The target is the universal stress protein from Nitrososphaera sp.

Target sequence: MFSRILVGVDGSECARRAFDAAAELARASNASLVVLCVVQPPMLVGQRKETAARFVRILEREAKMILADYAHEADRKDVKAETRLAKGHPAKVILETAHAEEADLVVVGSRGRGGVKGMLLGSVSSAVVQNSKVPVLVVK

Starting binder: SLTLQEAKDFLQDTFTVNVELKEKFDRLMAMPGSARNIKEIMELADQMGRNRHRMKVLRAVIEEHEAQQ

Predicted structure:
């Protein structure tokens, strides 16, 4: 079935549903789970690099707390899970991490914190589906 | 960590950016369907969503500073 599943999370409700599905599949397949959170640095006009870097560290701290919560949930479900925090463009980082981790399934929410009414996918899930070399599970 | 003033400045800047993004989003959504740039629309929506979250984080930082006064 699957042996190593990567799930991308961003703190949204859609990402929580994606995690739940990925964890259930990992448990059913006796697979390991990698939980990835990607911090996208803001492109703030007029901000100094040092001040922007301090804000990125606040976002990273939040991401670490999100990942810790998911790690605890995976442990409660008896799923072997590892967490990853990375910076960059979410779709690119997800695809690169899936390759580096030798994941044989990528799981993403259909949309992240944004969304367009009437559209099935957001920009991240669409890019992951289009460019993944392994199966992708998109969770609504 | 951010100072109170830095957090307020970031919040205002992020809000201003989101107003501009919303205006562009609305213009693109008003175009005829086959003329729409769907990738750009999806990217704008994602950017606005991320900025809403960043503003929530910045408001929490401001509240923390004000609770210490």
């Amino acid at each position: 079935m699957f042996s190593r599943i990567l799930v991308g999370v961003d703190g949204s409700e859609c990402a929580r549903r994606a995690f739940d599905a990925a964890a259930e599949l990992a448990r059913a397949s006796n697979a390991s789970l990698v939980v990835l959170c990607v911090v996208q640095p803001p492109m703030l006009v007029g901000q100094r690099k040092e001040t922007a870097a301090r804000f990125v560290r606040i976002l990273e701290r939040e991401a670490k707390m999100i990942l810790a919560d998911y790690a605890h949930e995976a442990d409660r479900k008896d799923v072997k899970a590892e967490t990853r925090l990375a910076k960059g463009h979410p779709a690119k980082v997800i695809l690169e991490t899936a390759h580096a981790e030798e994941a044989d399934l990528v799981v993403v929410g259909s949309r992240g914190r944004g969304g367009v009414k009437g559209m099935l996918l957001g920009s991240v899930s669409s890019a992951v589906v289009q460019n993944s070399k392994v199966p992708v599970l998109v969770v609504k | 960590s951010l100072t109170l003033q830095e957090a307020k400045d970031f919040l205002q800047d992020t809000f201003t950016v989101n107003v501009e993004l919303k205006e562009k989003f609305d213009r693109l959504m008003a175009m005829p369907g086959s003329a729409r740039n769907i990738k750009e629309i999806m990217e704008l929506a994602d950017q606005m969503g991320r900025n809403r979250h960043r503003m929530k984080v910045l408001r929490a930082v401001i509240e923390e500073h004000e609770a210490q006064q």

All the structures and binding effects described here are computed predictions, and none has been measured.

The first step, F10G/F25Y, makes predicted binding far weaker. Phe10, in the binder's first helix, lies against the target's Leu44, Gln47, Thr51, Ala52 and Phe55, whereas glycine only grazes Gln47. Tyr25 also keeps little of Phe25's contact with target Val116. Losing the ring at position 10 is the likelier cause, though the replacements are not tested separately. The starting design remains the incumbent, the best so far.

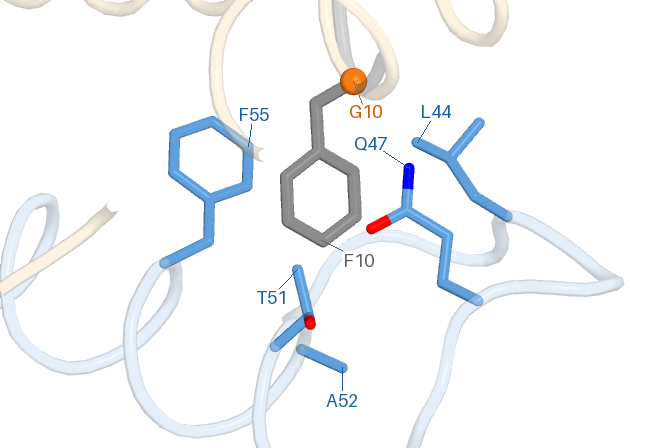
F10G near target Leu44, Gln47, Thr51, Ala52 and Phe55, with the old side chain in gray, the new in orange and target residues in blue. Throughout, dashed lines are the polar contacts of just the one model drawn; the discussion ignores those that don't recur across predictions.

With L2W, predicted affinity decreases sharply. Leu2, in the binder's opening loop, rests on target Phe55 and Ile58. Tryptophan reaches Thr51 and Arg54 as well, but binder Ser1 loses its backbone hydrogen bond to the target's Arg54, and other contacts slip. The bulky ring may crowd its neighbors out of position.

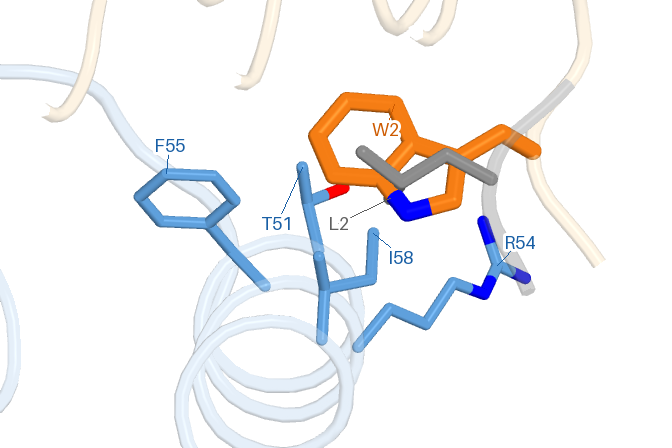
L2W with target Thr51, Arg54, Phe55 and Ile58.

E6D/F10K also leaves predicted binding much weaker. The binder can no longer be placed reliably, so its new contacts are unknown. Aspartate shortens a side chain that forms a salt bridge with target Arg54, while lysine brings a charge to the largely nonpolar site of binder Phe10. Either could be responsible.

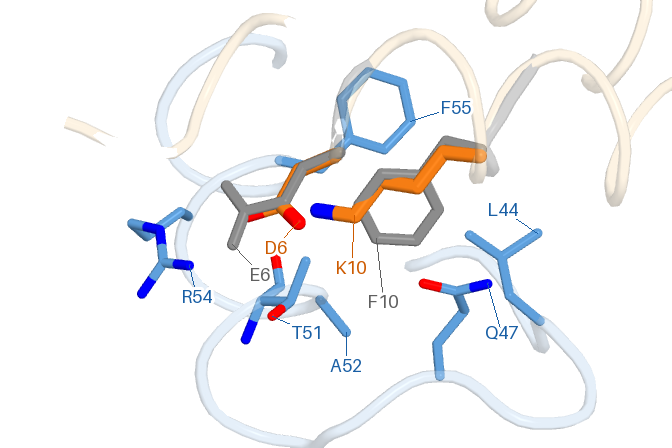
E6D/F10K laid onto the earlier design's pose, with target Leu44, Gln47, Thr51, Ala52, Arg54 and Phe55.

Predicted affinity decreases with V57I/V61N, both in the binder's second helix. Val57 sits against target Phe55 and Leu59, and the larger isoleucine only skims these and their neighbors. Asn61 gives up valine's faint contact with target Ile58. Together, they seem to loosen the fit along this hydrophobic stretch.

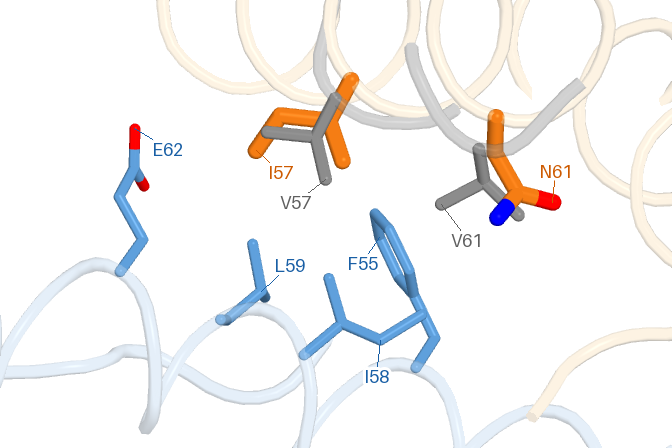
V57I/V61N beside target Phe55, Ile58, Leu59 and Glu62.

E6L weakens predicted binding. Leucine still touches target Arg54 but cannot pair with its charge, and the contact with Thr51 goes. Binder Leu2 also comes away from target Phe55 and Ile58. Despite some new contacts elsewhere, this suggests that Glu6 helps hold down this end of the binder.

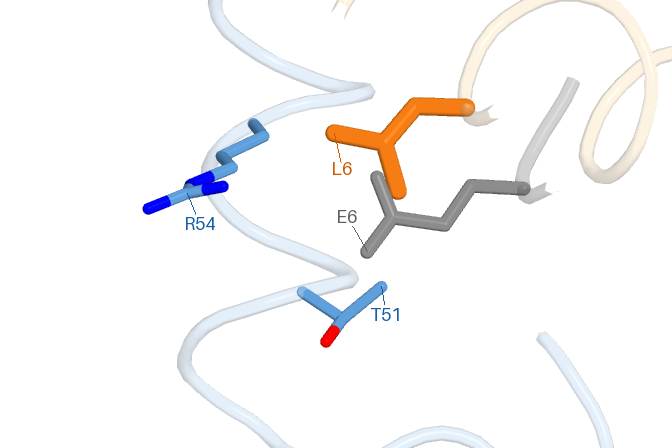
E6L next to target Thr51 and Arg54.

For E6P/H53F, the decrease in predicted affinity is large, and the binder's placement is too uncertain to read contacts from. Proline removes the Glu6 salt bridge and tends to disrupt helices. Phenylalanine cannot make the hydrogen bonds that binder His53 forms with target Glu62 and Arg113. The two effects cannot be separated here.

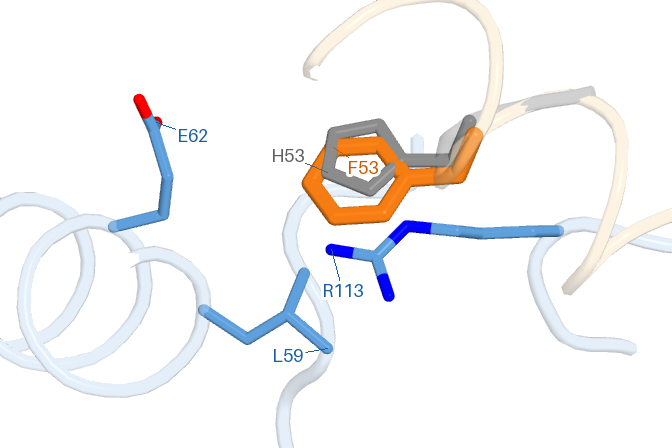
H53F with target Leu59, Glu62 and Arg113.

E43H leaves predicted binding about the same. Both side chains merely brush target Ser123 from the second helix, which may explain the tolerance. Binder Glu6 gains a hydrogen bond to target Thr51 without evident benefit, and the starting design stays the incumbent.

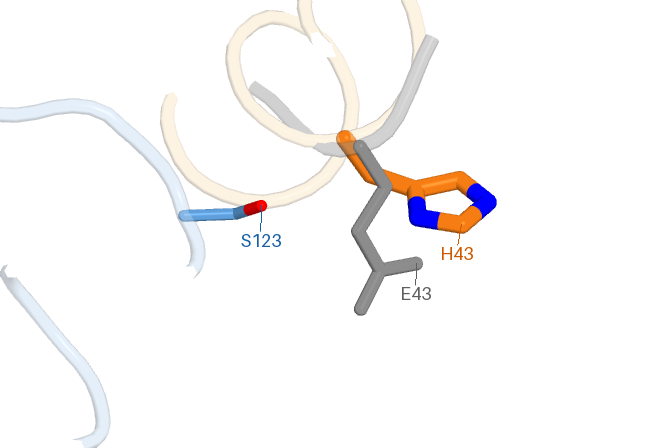
E43H near target Ser123.

With T14I/R50E, predicted affinity increases. Binder Arg50 has a hydrogen bond to target Gln40, while glutamate instead forms a salt bridge with Arg113, plausibly a better match for that positive neighbor. Ile14 lightly touches target Phe55, where threonine has no lasting contact, and the binder's Arg54 adds a hydrogen bond to the backbone of target Pro41. The credit belongs to the pair, and both replacements enter the new incumbent.

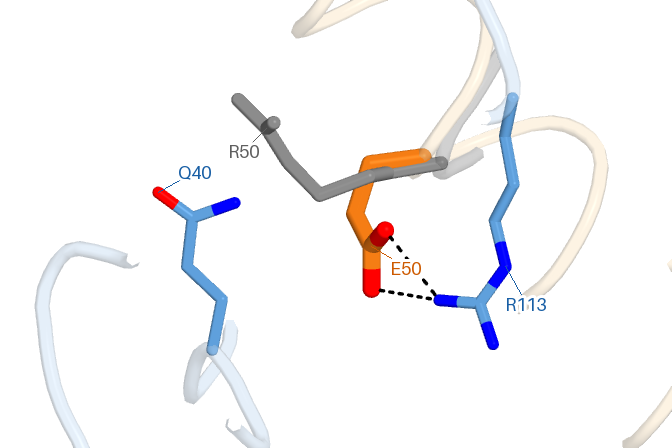
R50E with target Gln40 and Arg113.

R54Y makes predicted binding stronger. At this position in the binder's second helix, tyrosine keeps arginine's hydrogen bond to the backbone of target Gln40 and its contacts with Pro42 and Phe55. It loses the bond to Pro41 but reaches Leu59. An aromatic ring with a polar tip seems well suited to a hydrophobic patch edged by exposed backbone. The incumbent now carries T14I/R50E/R54Y.

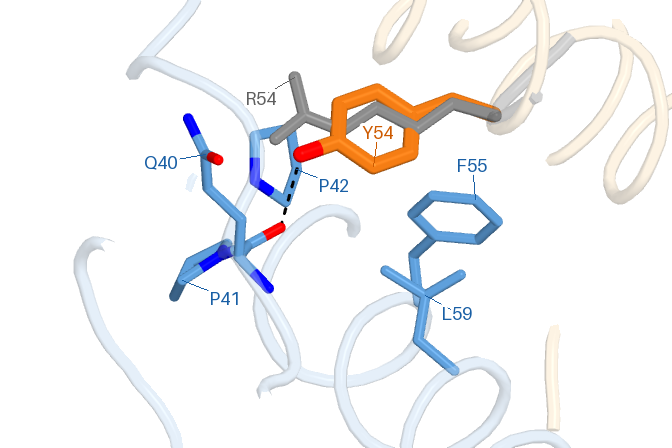
R54Y among target Gln40, Pro41, Pro42, Phe55 and Leu59.

E50A/L58V brings a decrease in predicted affinity. Ala50 has no stable contact with the target, so the salt bridge to Arg113 is gone, while Val58 still meets target Phe55, as leucine does. Binder Asp13 also loses a salt bridge to target Arg48. Lost charge pairing may matter, but so may the shorter side chain at position 58.

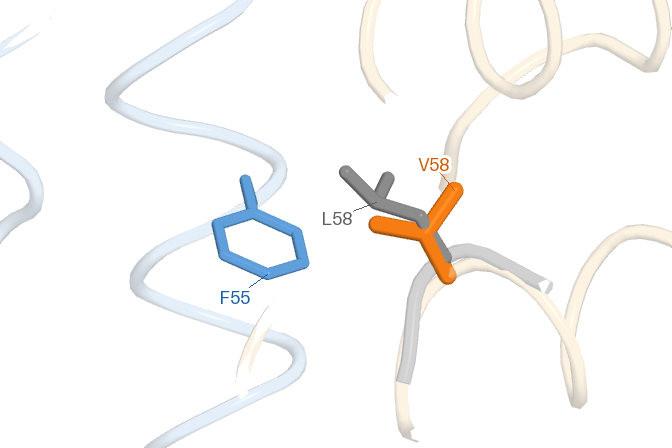
L58V against target Phe55.

Predicted binding is weaker with H53V. Valine keeps histidine's contact with target Arg113 but cannot hydrogen-bond to Glu62, and binder Ala45 and Asp46 lose their hold on target Gly115. Flanked by charged target residues, position 53 appears to benefit from a polar side chain.

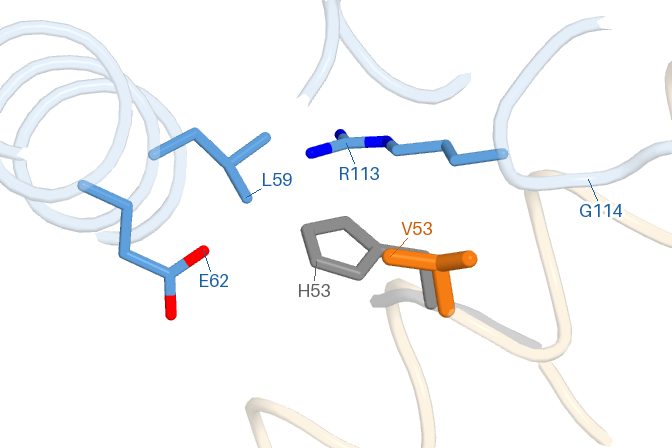
H53V with target Leu59, Glu62, Arg113 and Gly114.

Y54L decreases predicted affinity. Leucine preserves the contacts with target Pro42, Phe55 and Leu59, but not the hydrogen bond to the Gln40 backbone. Arginine offers that bond without reaching Leu59, and leucine does the reverse, so tyrosine's advantage probably lies in doing both.

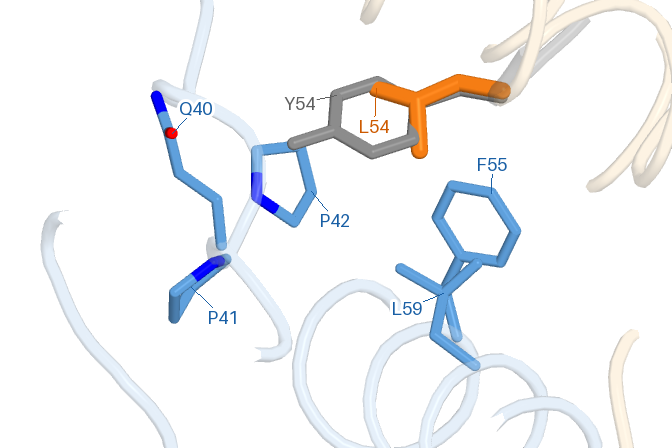
Y54L among target Gln40, Pro41, Pro42, Phe55 and Leu59.

After D9L/E50N, predicted binding is essentially unchanged. In the first helix, Leu9 stays against target Arg48 without aspartate's salt bridge. Asn50 trades the salt bridge with target Arg113 for a hydrogen bond to Gln40. Neither charge pair looks indispensable, although one replacement could be offsetting the other. The incumbent keeps Asp9 and Glu50.

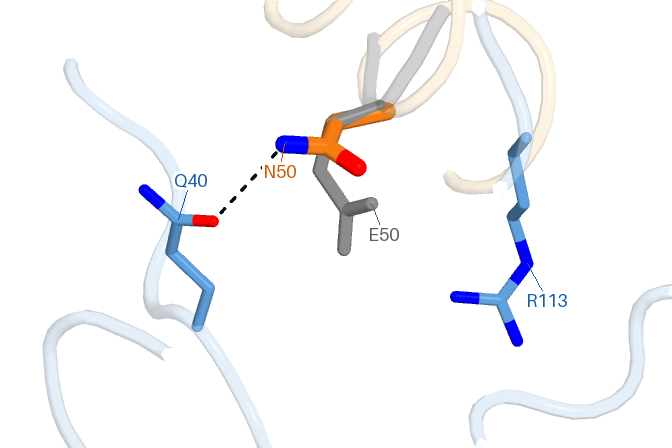
E50N with target Gln40 and Arg113.

L58F causes a steep decrease in predicted affinity. The new ring touches target Ile58 as well as Phe55, but binder Phe10 loses Pro42 and Ala52, and binder Asp13 loses its salt bridge with Arg48. As with L2W, extra bulk beside target Phe55 seems to disturb the surrounding fit.

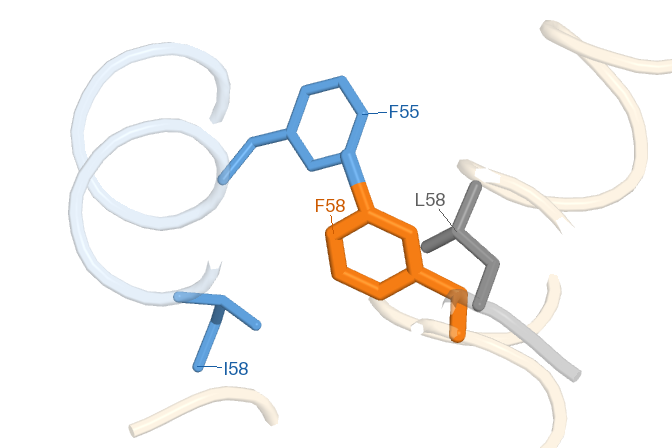
L58F beside target Phe55 and Ile58.

V57D gives weaker predicted binding. Aspartate retains valine's contact with target Phe55 but places a negative charge close to Glu62. Repulsion, along with the cost of setting a charge against a hydrophobic surface, is a likely explanation.

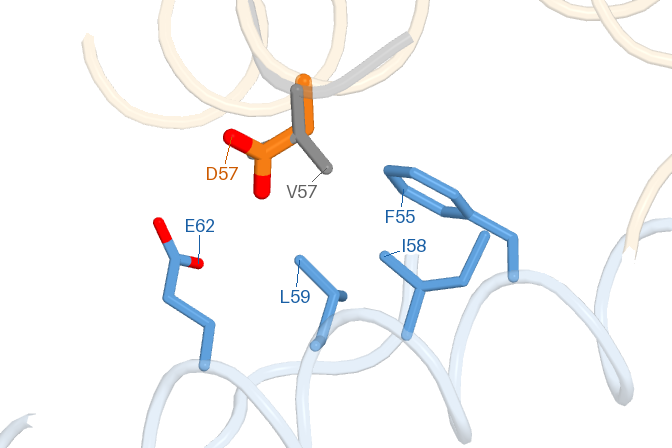
V57D with target Phe55, Ile58, Leu59 and Glu62.

With I38V/E43A, predicted affinity holds roughly steady. Val38 touches target Met119, as isoleucine does, and position 43 remains at the fringe near Ser123. Binder Asp46 loses its hydrogen bond to the backbone of target Gly115, apparently at little cost. Neither replacement is carried forward.

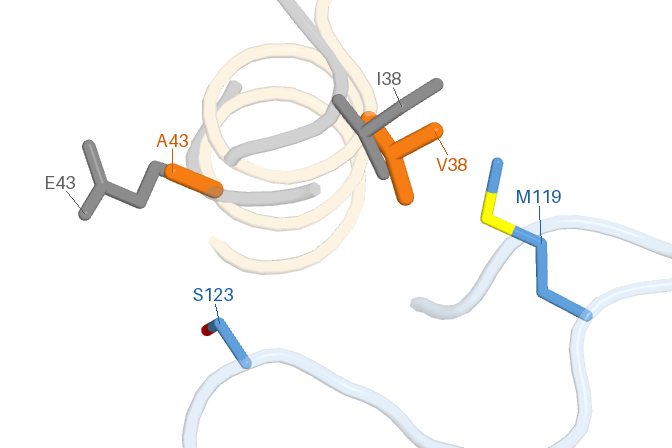
I38V/E43A near target Met119 and Ser123.

The best design overall is the starting binder with T14I/R50E/R54Y. Its predicted binding is far stronger than the start's, and its interface is modelled with confidence.

Final binder: SLTLQEAKDFLQDIFTVNVELKEKFDRLMAMPGSARNIKEIMELADQMGENRHYMKVLRAVIEEHEAQQ

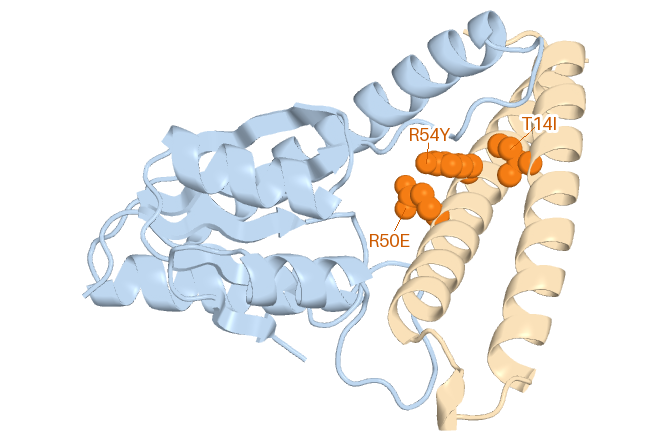
The whole final complex, with the target in pale blue, the binder in pale orange and the side chains that differ from the start as orange spheres.

The predictions favor a binder that fits closely around the target's Phe55. Binder Phe10 and Tyr54 supply aromatic rings there, while Leu2, Val57 and Leu58 supply smaller hydrophobic side chains. Position 54 has the clearest evidence: it does best with a residue that both covers target Pro42, Phe55 and Leu59 and hydrogen-bonds to the Gln40 backbone.

Around that core, the predictions favor polar partners: binder Glu6 for target Arg54, and binder His53 for target Glu62. Position 50 does well with glutamate facing target Arg113, or asparagine facing Gln40, though it is never changed alone. Binder Asp9 and Asp13 pair with target Arg48, but the charge at 9 appears optional. Farther along, binder Ile38 and Met42 cover target Met119, and binder Asp46 hydrogen-bonds to target Ser123. Of these, only position 38 is varied, and it seems to accept valine, while nearby position 43 tolerates histidine or alanine.

The changes to avoid, by these predictions, are large rings at binder positions 2 and 58, a negative charge at 57, the loss of polar groups at 6, 53 or 54 and, probably, the loss of the ring at 10. Around target Phe55, a side chain that touches more residues helps only if its neighbors keep their fit.